# Editing a nanobody against an archaeal peptidylprolyl isomerase

Target, a peptidylprolyl isomerase from Archaea: MYYRLFSKNRLIKVTDKVKVSHIFVKKYSEAEQILEELRHGADFNNLAKTHSLCTTRKDGGKLPEFSKGRMVKEFEDVAFKLNKGEISGVVKTKIGYHIIKREE

Starting nanobody, numbered sequentially along the chain: QVQLVESGGGLVQAGGSLRLSCAASGRTSDLIRWGWFRQAPGKERDIVAAIIIDEGSIYYADSVKGRFTISRDNAKNTVYLQMNSLKPEDTAVYYCNAFLYNAANNRYSHSWGQGTQVTVSS

All structures and outcomes here come from computational prediction, and none is a laboratory measurement.

## Trial 1: R107I

R107I, in the binder's CDR3, ranks higher than the starting design. The arginine forms a salt bridge with target E86, hydrogen-bonds to the backbone of K81 and lies against K81, L82 and E86. Isoleucine gives up the polar interactions and K81 but still packs against L82 and E86. A compact hydrophobic group may suit this patch better than a long, charged one whose salt bridge competes with water. The R107I design becomes the current lead.

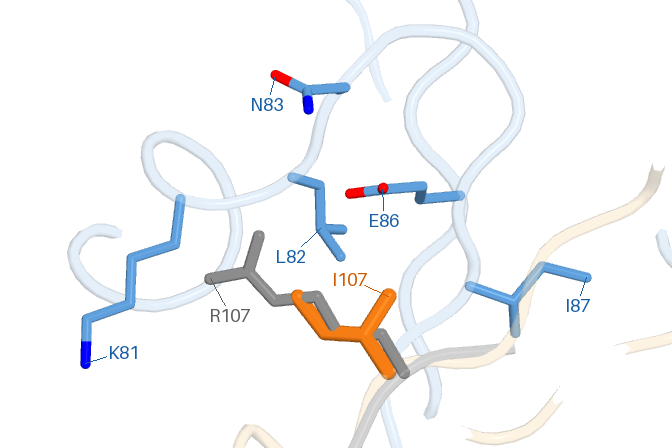
R107I near target K81, L82 and E86, with the old side chain in gray, the new one in orange and target residues in blue. In every panel, a dashed line is a polar contact in that particular model; the text goes by what most predictions agree on, which may be fewer bonds.

## Trial 2: D54R

D54R, in CDR2, leaves predicted binding about where it was. The aspartate forms a salt bridge with target R39 in the starting design but only grazes it in the current lead, and arginine makes no lasting contact. Elsewhere, binder Y108 picks up target R39 while binder F99 loses target L38. Position 54 seems peripheral enough to tolerate a charge reversal, and D54 stays.

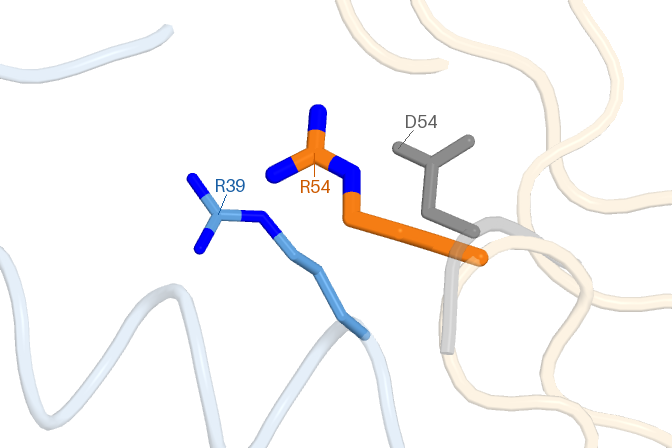
D54R and target R39.

## Trial 3: N105L

With N105L in CDR3, computed binding goes up. The asparagine has no consistent partner, whereas leucine packs against R10 on a target strand. Arginine carries a stretch of nonpolar carbons below its charged tip, which probably gives leucine a surface to rest on. N105L joins R107I in the current lead.

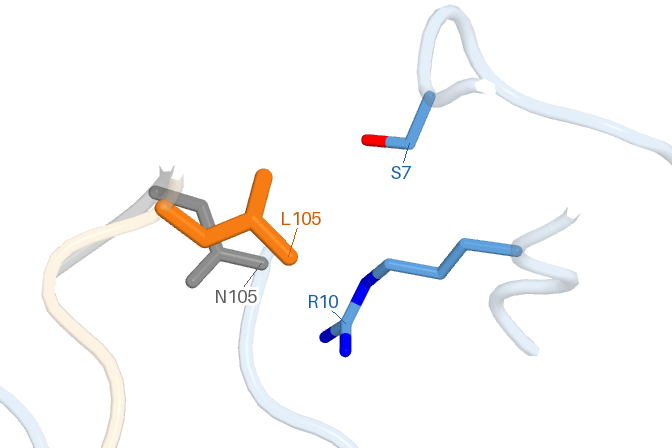
N105L beside target S7 and R10.

## Trial 4: A50Q

The predicted effect of A50Q, in CDR2, is negative. Alanine makes no stable contact here, and glutamine adds a hydrogen bond to the backbone of target R39. However, binder R33 loses its hydrogen bonds to the backbone of target L38 and R39, along with its packing on G41. It instead forms a salt bridge with target E36 and lies against R39, close to a like charge. The new bond appears to displace a more valuable arrangement, so A50 is kept.

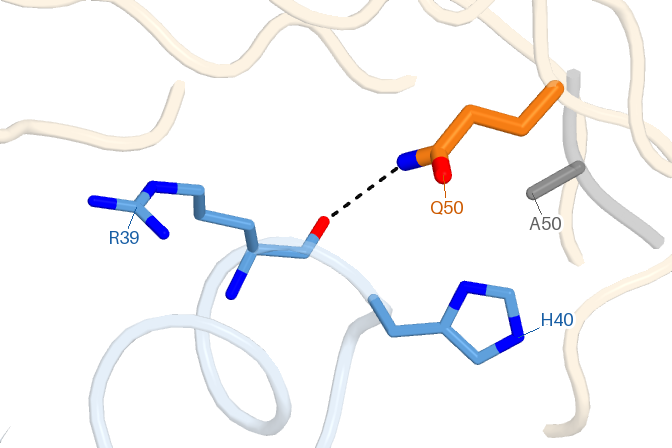
A50Q with target R39 and H40.

## Trial 5: R33N

R33N, in CDR1, ranks far lower than the current lead. The arginine hydrogen-bonds to the backbone of target L38 and R39 and rests on G41, where a helix ends. Asparagine packs against R39 and hydrogen-bonds to it, backbone included, but misses L38 and G41. Binder I52 and E55 also lose target H40, and new contacts from binder I32, F37 and Y108 do not compensate. A helix end exposes carbonyl oxygens, which arginine's long, positive side chain seems better able to satisfy.

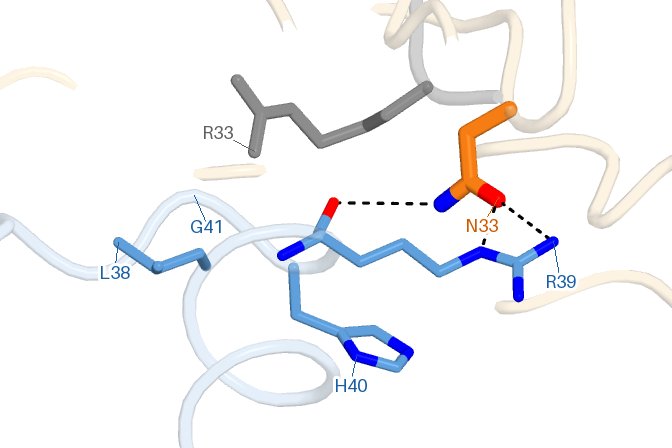
R33N alongside target L38, R39, H40 and G41.

## Trial 6: Y108W

The design with Y108W in CDR3 is predicted to bind more weakly. Tyrosine packs against target L35, I87 and S88, while its backbone hydrogen-bonds to that of I87. Tryptophan preserves the backbone bond, L35 and S88, but trades packing on I87 for G89. Binder L105 gains target K8, and binder S109 gains target E86. Despite those additions, the larger ring appears to fit less well between the target's helix and strand, and the edit is dropped.

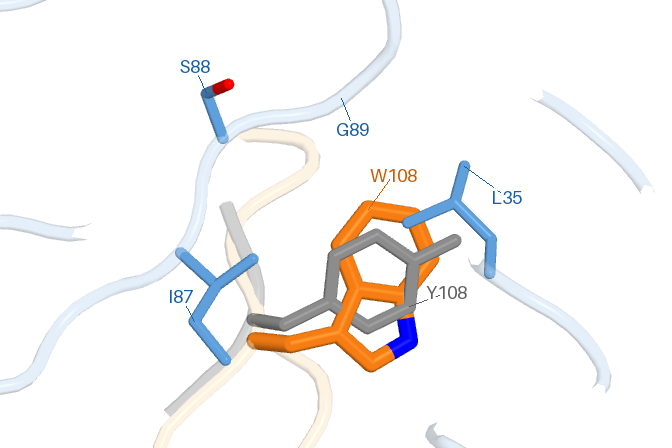
Y108W among target L35, I87, S88 and G89.

## Trial 7: I107W

Computed binding falls sharply with I107W. Isoleucine sits against target L82 and E86; tryptophan keeps L82, lets go of E86 and spreads onto K81 and S88. Binder S109 now touches E86 instead. Covering more of the target brings no benefit here. Both arginine and tryptophan fare worse than isoleucine, which suggests that the site prefers a compact nonpolar side chain. I107 remains.

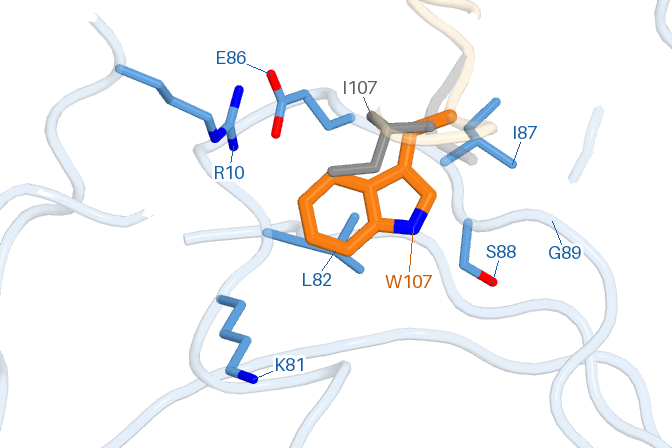
I107W with target K81, L82, E86 and S88.

## Trial 8: R33M

R33M has a strongly negative predicted effect. Methionine is long and flexible, but its side chain cannot donate hydrogen bonds. It simply packs against target R39, without arginine's bonds to the L38 and R39 backbone or its contact with G41. Binder F37 and Y108 gain target G41 and G89, respectively, while binder E55 loses its hydrogen bond to target H40. Length alone does not seem to replace the arginine.

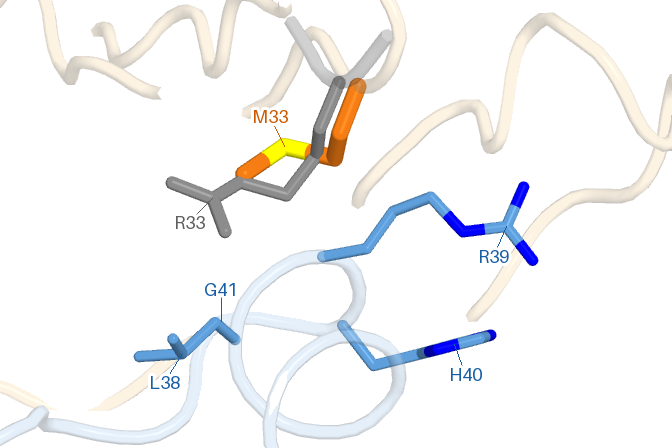
R33M next to target L38, R39, H40 and G41.

## Trial 9: R33P

R33P also ranks much lower, and the prediction does not settle on a reliable binding arrangement, so there are no new contacts to interpret. Proline cannot supply arginine's hydrogen bonds to target L38 and R39. Its ring also restricts the binder's backbone and might distort CDR1, although that remains conjecture.

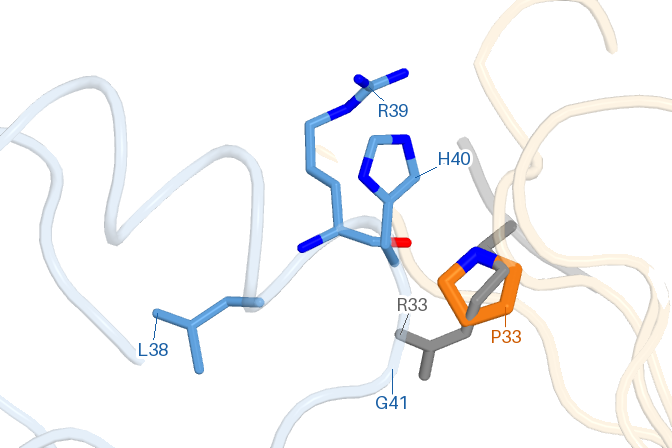
R33P and target residues L38 through G41.

## Trial 10: N106Q

Computed binding goes down with N106Q, in CDR3. Both residues make the same backbone-to-backbone hydrogen bond with target G89. Binder A104 and L105 even gain contacts with target K8, through a backbone hydrogen bond and packing, respectively. The contacts do not explain the decline, and N106 is retained.

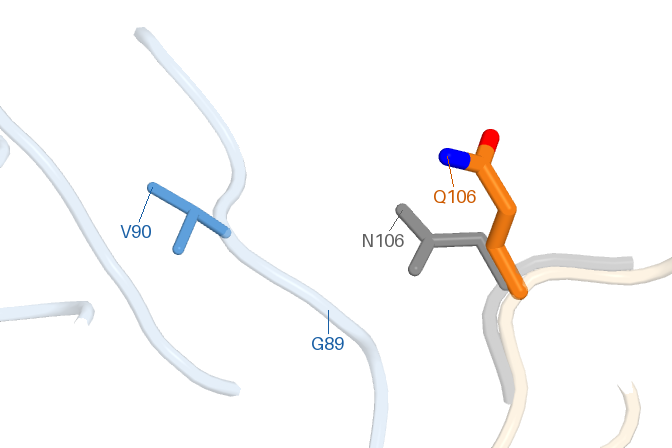
N106Q near target G89 and V90.

## Trial 11: R33K

The R33K design is predicted to bind far more weakly. Lysine keeps the positive charge, yet it only brushes target R39, H40 and G41, and the backbone hydrogen bonds to L38 and R39 are gone. Charge alone therefore seems insufficient. Together with the asparagine, methionine and proline results, this points to arginine's flat guanidinium group, which can bridge neighboring carbonyls. R33 stays in the current lead.

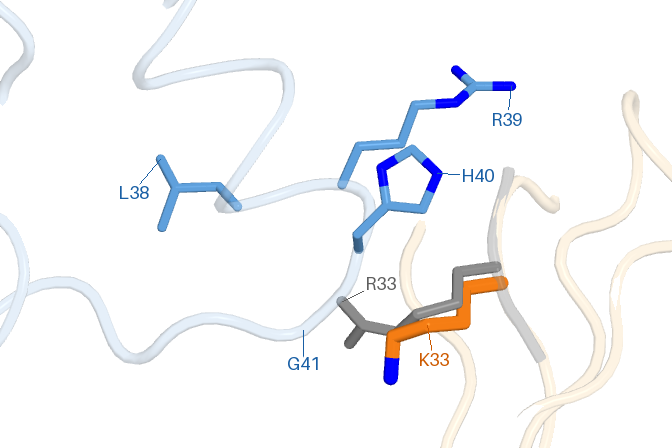
R33K with target L38, R39, H40 and G41.

## Trial 12: F99L

F99L, in CDR3, ranks lower. Phenylalanine packs against both L38 and R39 on the target helix, whereas leucine reaches only R39. Binder R33 also loses its contact with target G41. The broad aromatic ring probably covers this turn of helix better and may help position R33, so F99 is kept.

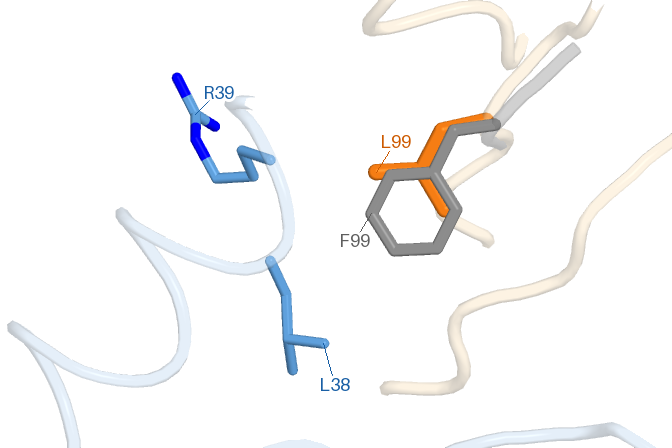
F99L beside target L38 and R39.

## Trial 13: L105M

L105M makes little difference to computed binding. Leucine's packing against target R10 gives way to glancing contacts with S7, R10 and K81, and binder E55 loses its hydrogen bond to target H40. Since methionine does about as well as leucine, and leucine outranks asparagine, nonpolar character may matter more here than an exact fit. The current lead keeps L105.

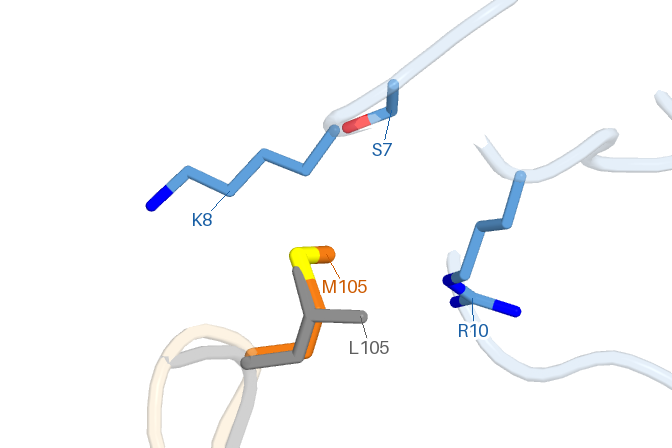
L105M near target S7, K8 and R10.

## Trial 14: Y108L

Y108L brings a large drop in predicted binding. Leucine retains the backbone hydrogen bond and packing with target I87, but loses tyrosine's contacts with L35 and S88. It appears too short to span the gap from the target's strand to L35 on the helix, and the backbone pairing does not make up for that.

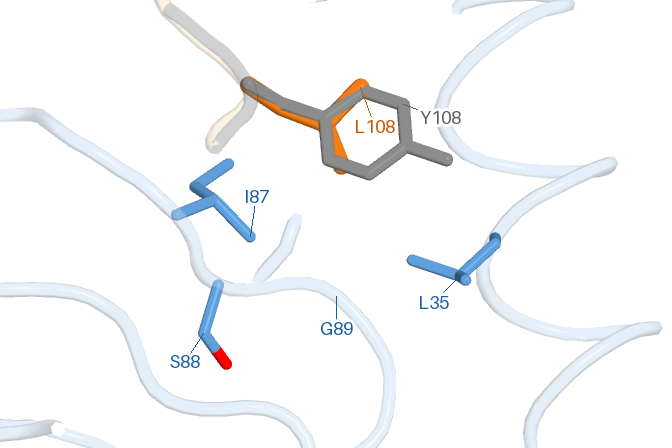
Y108L with target L35, I87 and S88.

## Trial 15: Y108M

Y108M ranks lower than the current lead, though by less than Y108L. Methionine keeps the backbone bond and packs against target L35 and I87, missing only S88. Both methionine and tryptophan reach L35, which may be why they lose less than leucine. Of the residues tried, only tyrosine packs against L35, I87 and S88 together, and it stays.

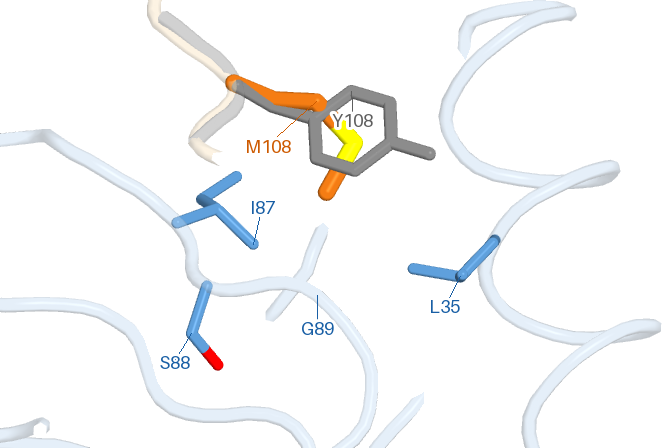
Y108M among target L35, I87 and S88.

## Trial 16: I32Y

For I32Y, in CDR1, the predicted effect is strongly negative. Isoleucine and tyrosine both pack against target R39. Binder I52 gains a contact with R39, while binder E55 loses its hydrogen bond to target H40. That bond also disappears with the neutral L105M, so these changes hardly explain so large a decline. The bulky ring may disturb the loop beside R33. I32 is retained.

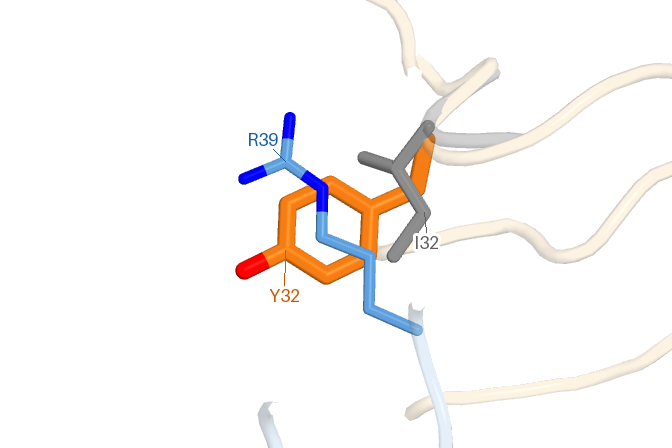
I32Y and target R39.

## Trial 17: I52L

With I52L in CDR2, the design is predicted to bind more tightly. Isoleucine packs against target H40, and leucine keeps that contact while adding R39. The two side chains are the same size, but leucine branches farther from the backbone, which may let it settle across both residues at the helix end. I52L enters the current lead.

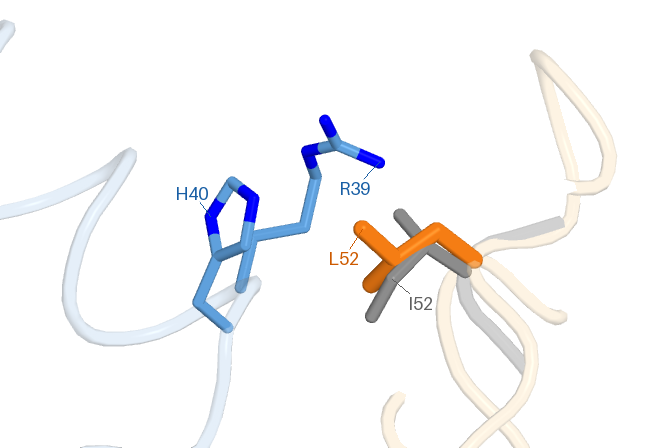
I52L beside target R39 and H40.

## The final design

The best design overall carries R107I, N105L and I52L. It ranks far higher than the starting nanobody, and its interface is predicted with confidence.

Final sequence: QVQLVESGGGLVQAGGSLRLSCAASGRTSDLIRWGWFRQAPGKERDIVAAILIDEGSIYYADSVKGRFTISRDNAKNTVYLQMNSLKPEDTAVYYCNAFLYNAALNIYSHSWGQGTQVTVSS

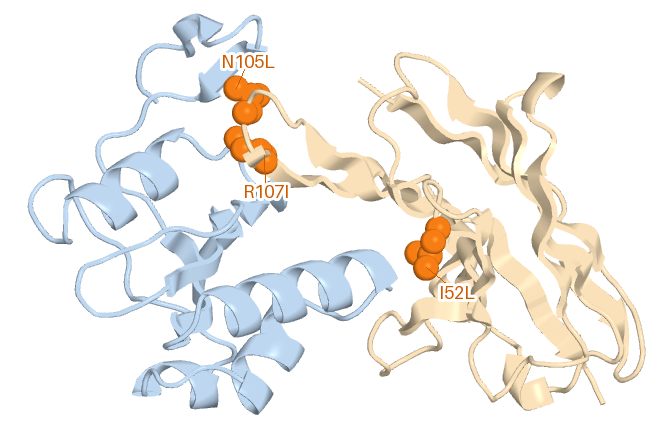
The whole final complex, with the target in pale blue, the binder in pale orange and the side chains that differ from the start as orange spheres.

## What this target wants from a binder

The predictions favor a binder that holds both the target's helix end, from L38 to G41, and the strand edge and loop from E86 to G89. At the helix, they favor arginine at binder position 33 to hydrogen-bond to the backbone of L38 and R39. Around it they prefer isoleucine at 32, leucine at 52 and the ring of phenylalanine at 99, all packed against target R39. The final model also pairs binder E55 with target R39 and binder framework residue E44 with target N46, though no trial tests either residue.

Along the strand, binder N106 and Y108 pair backbone to backbone with target G89 and I87, and tyrosine is the preferred side chain for linking L35, I87 and S88. The predictions favor compact, nonpolar isoleucine at binder position 107, against target L82 and E86, and leucine or methionine at 105, near target R10.

They weigh most heavily against replacing binder R33, even with lysine, shortening Y108 to leucine, or placing a bulky ring at 32 or 107. They also disfavor glutamine at 106, and at 50, where it displaces R33. Extra contacts do not by themselves raise predicted binding: the favored edits install modest nonpolar side chains and leave the hydrogen bonds of R33, N106 and Y108 intact.